Engineer: The target is the glycine cleavage system H protein from Hexacorallia: MACIVLRRAAGILPVTLRSAAGNIHKLQAQASRSYSLTRHLLGERKFTKEHEWVSVDNGIATVGVSNYAQEKLGDIVFVQMPEVGDHFDKDTEFGALESVKAASDLFLPLTGKISEINTSLEETPSLVNESPYDNGWIVKMEVENPSELDDLMDEKAYDDFLENIEN

The starting design is an 82-residue minibinder: DRFERIVRDMFDYFREWMRKREREYELSEEQRRFFEIMDVVLQRIEKRALKRESRKDRRRSIKAFENFLRFFQRRFFKLLRR

Co-folded model of the target and the binder:
């Protein structure tokens, strides 16, 4: 049980947490409900063999890790994220998840440029455990090559994949 | 190698920072556990950074280490305010 109390080392300069963190909390409640109502659309998520998922909307991909991945890692204590504007080729390392017991490198499922990082993970990395498909997303990116989605597994194929590696 | 020296100097700086805080404050069990966990994470980050060969990957590793330091220091001081 960790009671996280944060004190800014750079002095009293207020980091503007209100705009990002506050908005995310409001959207978290609304998005979670909306996401539940559209759960039938889960087949739209695509998965890598490295247990990342991606969902594309209007040329912007949201990327996270699967429920299987967060379960295997246990409690996440730090998320290494890239910077907005960073470009990555498909299947290259863009970040990492650090848990008490292990670390997992994160590989970008599609080629493109990072357009957003989930700043809530700076304060609350456990969102990756609690809500891997909703509030625990890691980055958003501009999709440079949409045909790369054809190489990824849909939900059924990913479920089959998971059964095979467990056997 | 110049990169290896930079990485080791950054890690040494942080270890010294931790030792100074442990001498400066009476840390609670919760704060000591936090230090232990973060030390394990730091060692993994350093080990991964030392394996990088490309200039691009090395630059990212230094940035990741800097971000982790800020994160850890921020959380430590938050714990002290309790």

How does it sit?

Analyst: Its second and third helices lie against the target's strands and nearby loops. Binder Ile37, Phe68 and Phe71 cover a hydrophobic patch around target Val77 and Phe78, while binder arginines pair with target Glu93, Glu98, Asp105 and Glu123. All structures and outcomes here are computed, and only experiments could confirm them.

Engineer: What does I45M do in helix 2?

Analyst: Predicted affinity rises, making this the running best. Ile45 only grazes target Glu98, whereas the longer methionine also brushes target Phe78 and Gln80. The binder resettles, bringing its Arg44 and Arg48 against target Ala103 and taking its Arg60 off target Phe88. The gain may owe something to that repositioning.

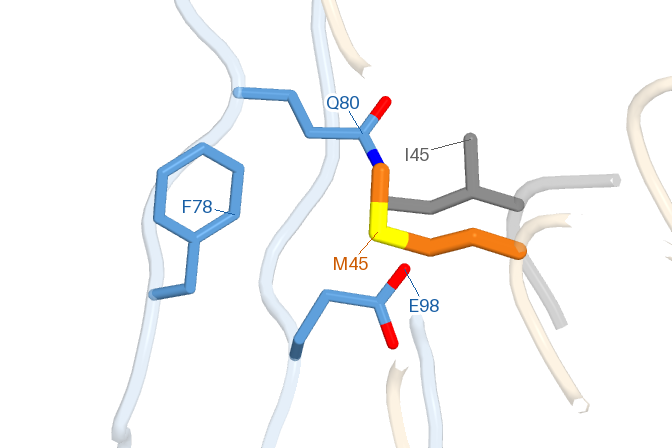
I45M near target Phe78, Gln80 and Glu98, with the old side chain gray, the new one orange and target residues blue. In every panel, a dashed line is a polar contact in that particular model; some don't hold up in repeat predictions, and the text doesn't count them.

Engineer: And R59K in helix 3?

Analyst: Predicted affinity holds level, so Arg59 stays. Neither side chain keeps a lasting hold on the target, and the charge is the same.

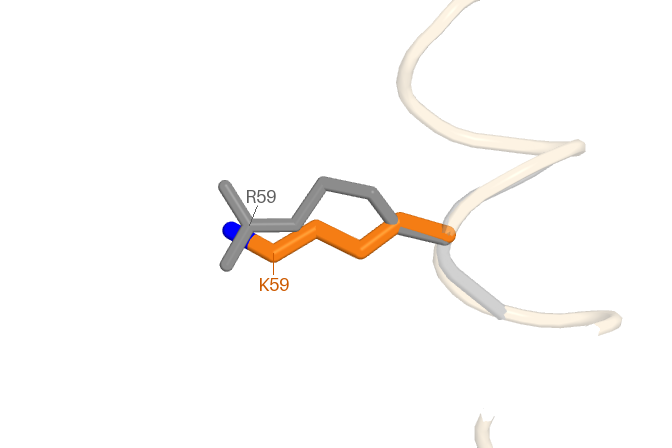
R59K, with no target residue close enough to draw.

Engineer: What about V41A/R60M/R74S?

Analyst: That variant is expected to be a much weaker binder, with no reliable placement on the target. It shortens Val41, which rests against target Glu98, and removes the salt bridges from Arg60 to target Glu93 and from Arg74 to target Glu123. This result cannot separate those effects.

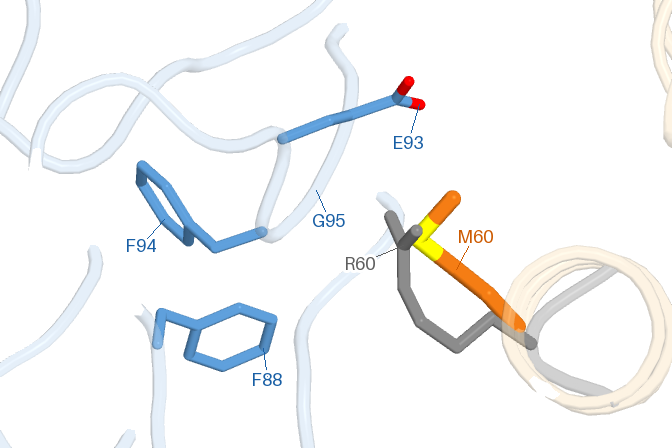
R60M overlaid on the earlier pose, near target Phe88, Glu93 and Phe94.

Engineer: How does V40I/R44F/R52T fare?

Analyst: Predicted affinity falls sharply, and no convincing complex emerges. Val40 only skims target Val100, but Arg52 pairs with target Glu93, and Arg44 both pairs with target Glu98 and hydrogen-bonds to the backbone of target Ser99 and Ala102. Phenylalanine can do neither job, which makes R44F a suspect, though it is not isolated.

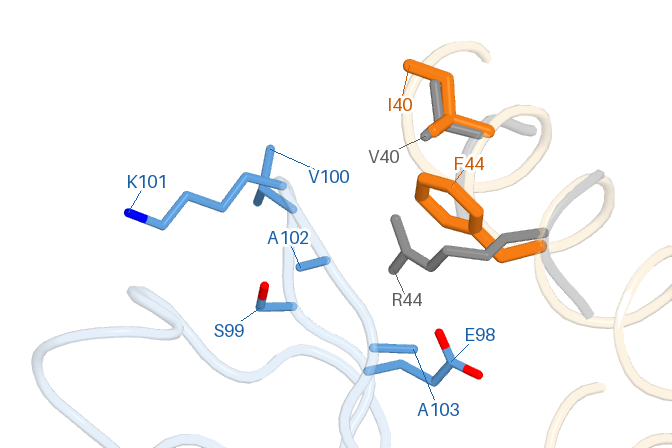
R44F and V40I overlaid on the earlier pose, near target Glu98, Val100 and Ala102.

Engineer: And R44L alone?

Analyst: It is expected to be a far weaker binder, again without a dependable pose. Leucine could offer some of arginine's nonpolar contact with target Ala102 and Ala103, but no charge or side-chain hydrogen bonds. Those polar interactions probably anchor helix 2.

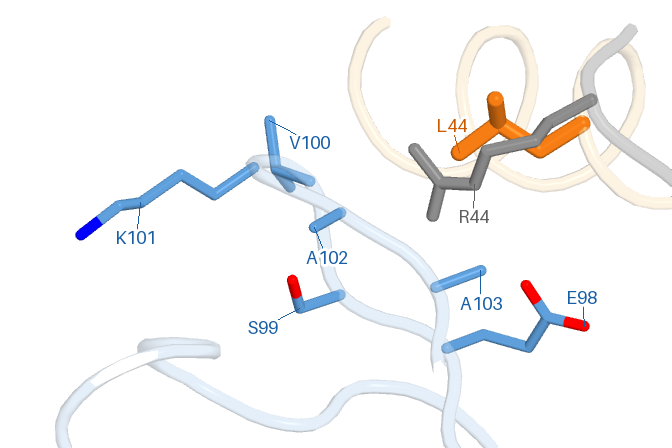
R44L beside target Glu98, Ser99, Ala102 and Ala103.

Engineer: What happens with R60D in helix 3?

Analyst: Predicted affinity drops steeply. In the running best, Arg60 forms a salt bridge with target Glu93. Aspartate finds no steady partner, and binder Arg48 also leaves target Ala103. A negative charge near that glutamate is plausibly repelled.

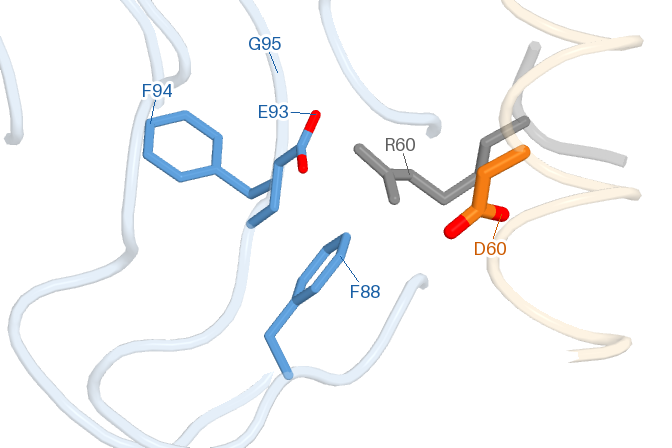
R60D near target Phe88, Glu93 and Phe94.

Engineer: What about M45R/F71S, one in each of those helices?

Analyst: This variant is expected to be a stronger binder and becomes the running best. Where methionine made only light contact, Arg45 lies against target Phe78, hydrogen-bonds to Gln80 and forms a salt bridge with Glu98. Its long chain and charged tip seem suited to that mixed surface.

Ser71 trades phenylalanine's contact with target Phe78 and Pro125 for a hydrogen bond to the backbone of Glu122. Binder Arg60 returns to target Phe88, and binder Arg75 moves its backbone hydrogen bond from target Glu123 to Val77. Neither mutation can take sole credit.

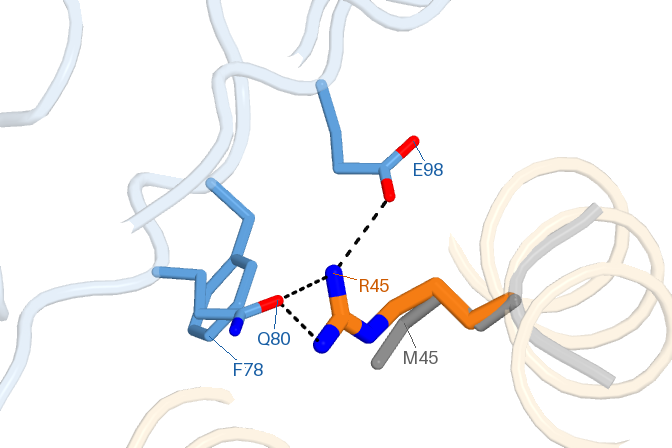
M45R beside target Phe78, Gln80 and Glu98.

Engineer: And A64M, in helix 3?

Analyst: Predicted affinity falls a long way. Methionine touches target Gln80 just as alanine does, but binder Arg45 loses target Phe78, Ser71 loses its hydrogen bond, and Lys63 no longer nestles against target Glu83. New salt bridges to target Asp86 and Glu122 do not compensate. The extra bulk probably disturbs how the helix seats.

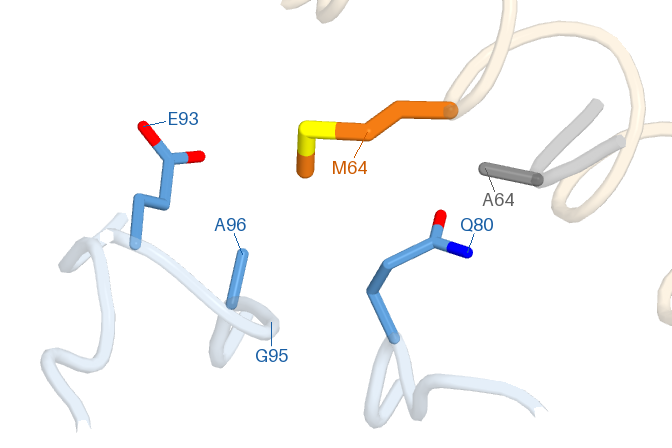
A64M near target Gln80, Gly95 and Ala96.

Engineer: What does R44Y give?

Analyst: A much weaker binder is expected, with no trustworthy pose. Tyrosine can donate a hydrogen bond, but its neutral ring seems unable to replace arginine's combined hold on target Glu98 and the neighboring backbone.

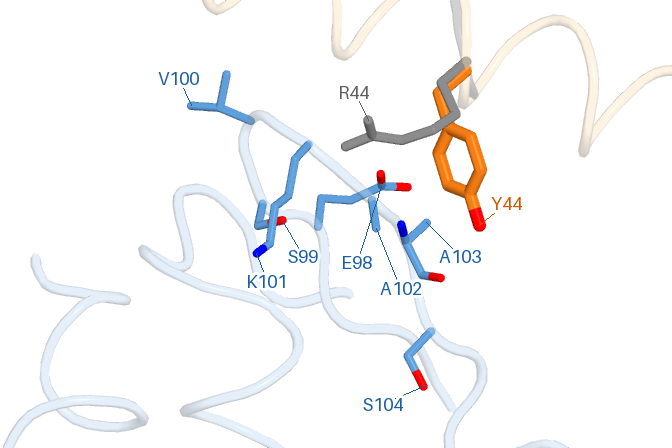
R44Y overlaid on the earlier pose, near target Glu98, Ser99 and Ala102.

Engineer: How about R75A, late in helix 3?

Analyst: There is a large fall in predicted affinity. Arg75 hydrogen-bonds to the backbone of target Val77 and leans on Glu123 and Pro125, while alanine keeps none of this. Binder Ile37 also loses target Val77, so the arginine may secure this end of the interface. A new salt bridge from binder Arg74 to target Glu122 is not enough.

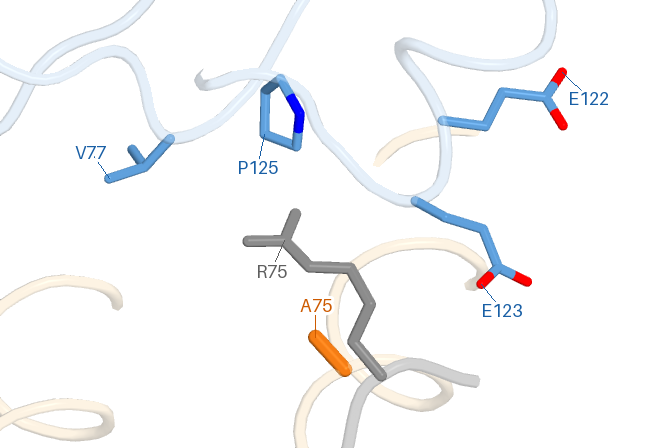
R75A near target Val77, Glu123 and Pro125.

Engineer: And E36R/R52K?

Analyst: Predicted affinity is essentially unchanged, so neither is kept. Position 36 in helix 2 has no regular target partner with either charge. In the loop, Lys52 preserves arginine's salt bridge with target Glu93, suggesting that either positive side chain serves.

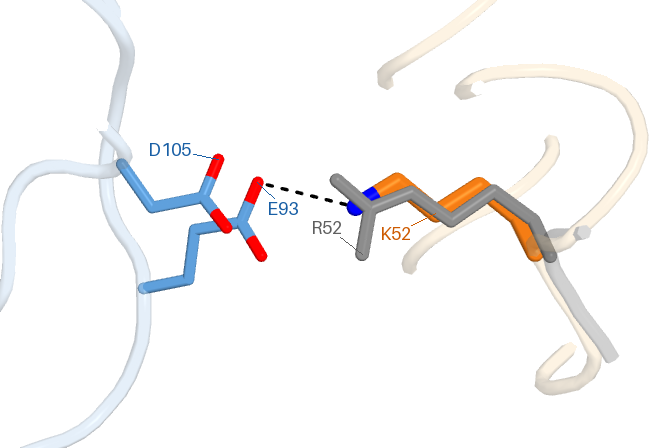
R52K near target Glu93 and Asp105.

Engineer: What about K63N/R75N, both in helix 3?

Analyst: That is expected to be a far weaker binder, and it sits differently. Asn63 replaces lysine's salt bridge to target Glu83 with a hydrogen bond. Asn75 merely grazes target Glu123, giving up Val77 and Pro125. This fits a need for arginine's reach at 75, though the lost charge at 63 may contribute.

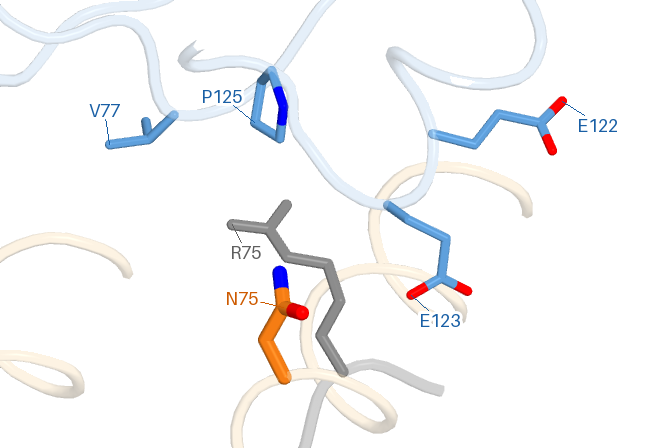
R75N near target Val77, Glu123 and Pro125.

Engineer: How does I37L/R44K/F68I come out?

Analyst: Predicted affinity falls heavily, and the binder's placement becomes uncertain. The mutations reshape Ile37 against target Val77 and Val100 and remove the Phe68 ring from target Phe78. Lys44 keeps the charge but lacks arginine's branched array of hydrogen-bond donors. Any of these could be responsible.

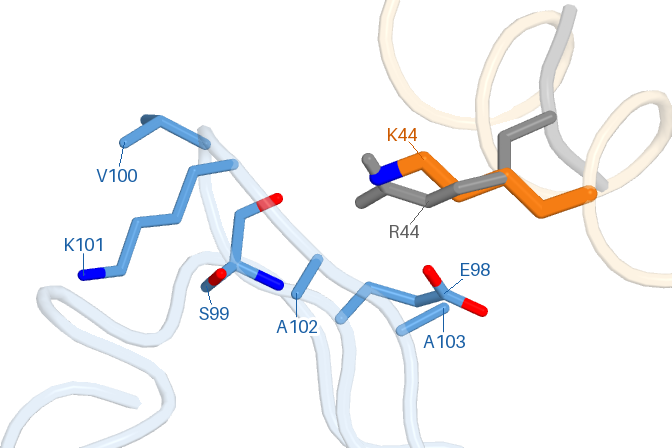
R44K beside target Glu98, Ser99 and Ala102.

Engineer: And R52K/R60M/R74S?

Analyst: Predicted affinity rises, and this becomes the running best. Lys52 retains the salt bridge to target Glu93. Met60 touches target Phe94 as well as the Phe88 that arginine reached, and its nonpolar chain plausibly suits those rings. Ser74 turns a glancing contact with target Glu123 into a hydrogen bond, and binder Lys56 settles against target Phe88.

The credit belongs to the set. R60M and R74S also appeared in the much weaker variant with V41A, which casts suspicion on that alanine, although the background differs.

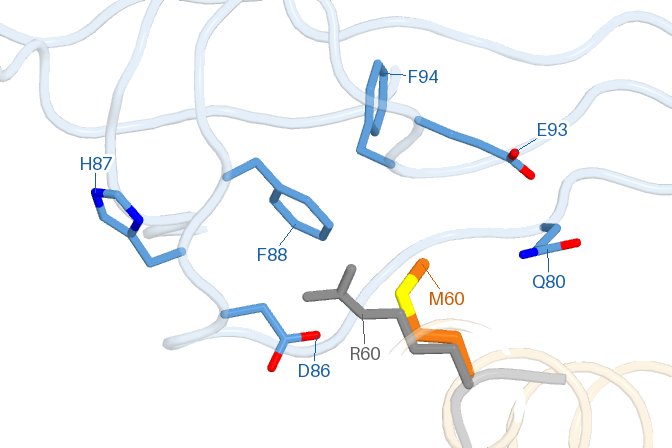
R60M near target Phe88, Glu93 and Phe94.

Engineer: What does R59K do on this background?

Analyst: It leaves predicted affinity about where it is and is not carried forward. Both side chains again stay clear of the interface.

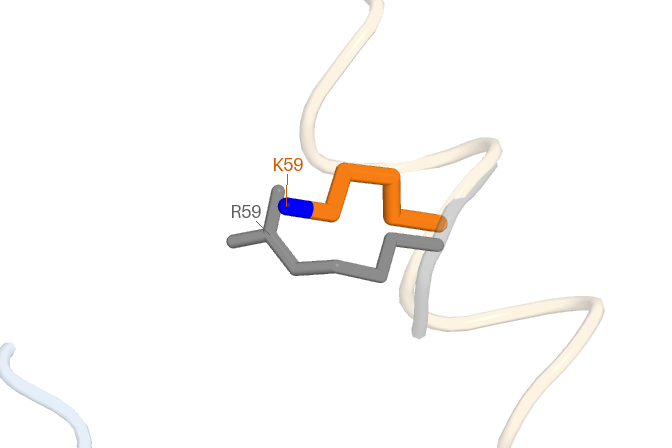
R59K, with no target residue within drawing range.

Engineer: What about R45M/K56Q/D57L?

Analyst: It is expected to be a similar binder, so the running best stands. Met45 still rests on target Phe78 and Glu98 but loses arginine's polar bonds. Gln56 keeps lysine's contacts with target Phe88 and the His87 backbone, and Leu57 reaches target Glu93, where aspartate had no partner. Binder Lys52 gains a salt bridge to target Asp105, while binder Arg44 loses a hydrogen bond to the target's Val100 backbone. Gains and losses may cancel.

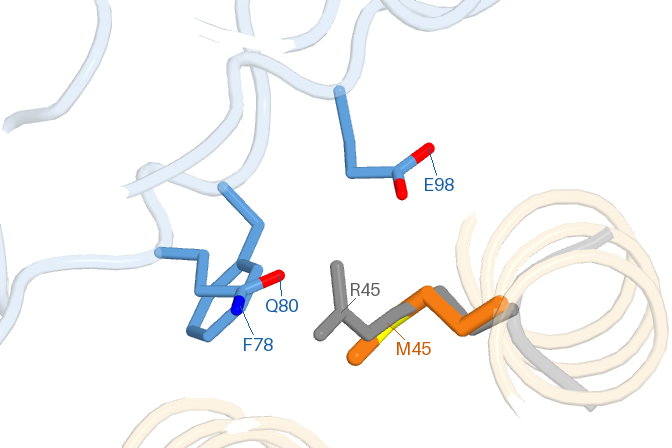
R45M beside target Phe78, Gln80 and Glu98.

Engineer: And V41A/D57L?

Analyst: Predicted affinity drops sharply, with no credible pose. Asp57 has no steady partner to lose, and D57L was tolerated in the previous combination. The likelier cause is trimming Val41 where it meets target Glu98, since both variants with V41A fare badly, though it never appears alone.

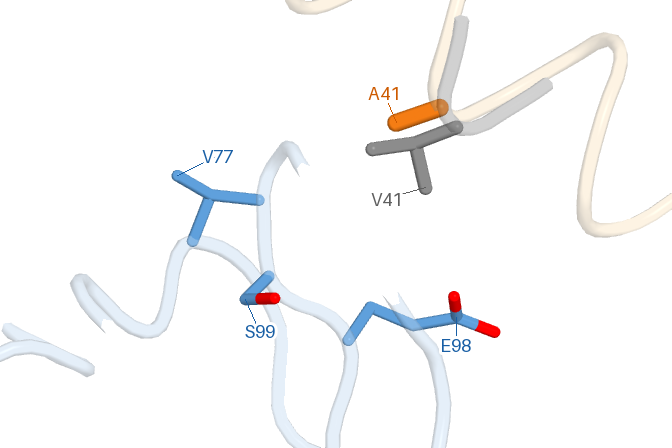
V41A overlaid on the earlier pose, near target Val77, Glu98 and Ser99.

Engineer: Which design is best overall?

Analyst: The one carrying I45R/R52K/R60M/F71S/R74S. It is expected to be a far stronger binder than the start, and its interface is predicted with confidence: DRFERIVRDMFDYFREWMRKREREYELSEEQRRFFEIMDVVLQRREKRALKKESRKDRRMSIKAFENFLRSFQSRFFKLLRR

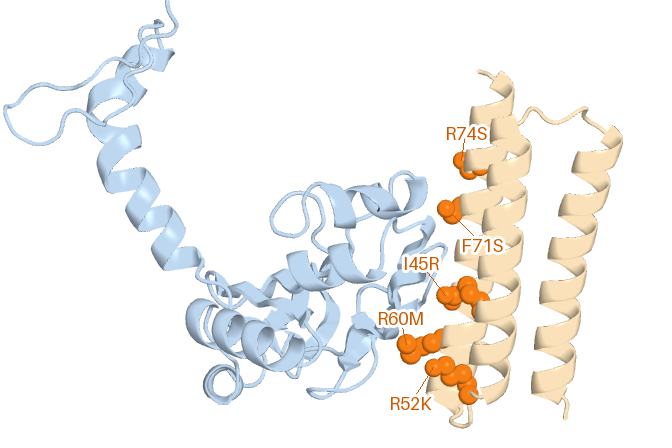
The final complex, with the target pale blue, the binder pale orange and side chains that differ from the start as orange spheres.

Engineer: So what does this target want from a binder?

Analyst: The predictions favor arginine at 44, holding target Glu98 and the backbone from Ser99 to Ala102, and arginine at 75, spanning target Val77, Glu123 and Pro125. They favor a long side chain at 45, arginine or methionine, over target Phe78 and Glu98, a small alanine at 64, and probably valine at 41.

The best design also has Met60 against target Phe88 and Phe94, serines at 71 and 74 bonding to target Glu122 and Glu123, and Ile37, Phe68 and Phe72 covering the patch around target Val77 and Phe78. Its positive side chains at 48, 52, 63 and 78 meet target carboxylates. Those features are not tested singly.

The predictions argue against replacing Arg44 or Arg75, adding bulk at 64, putting a negative charge at 60 and, less certainly, shrinking Val41.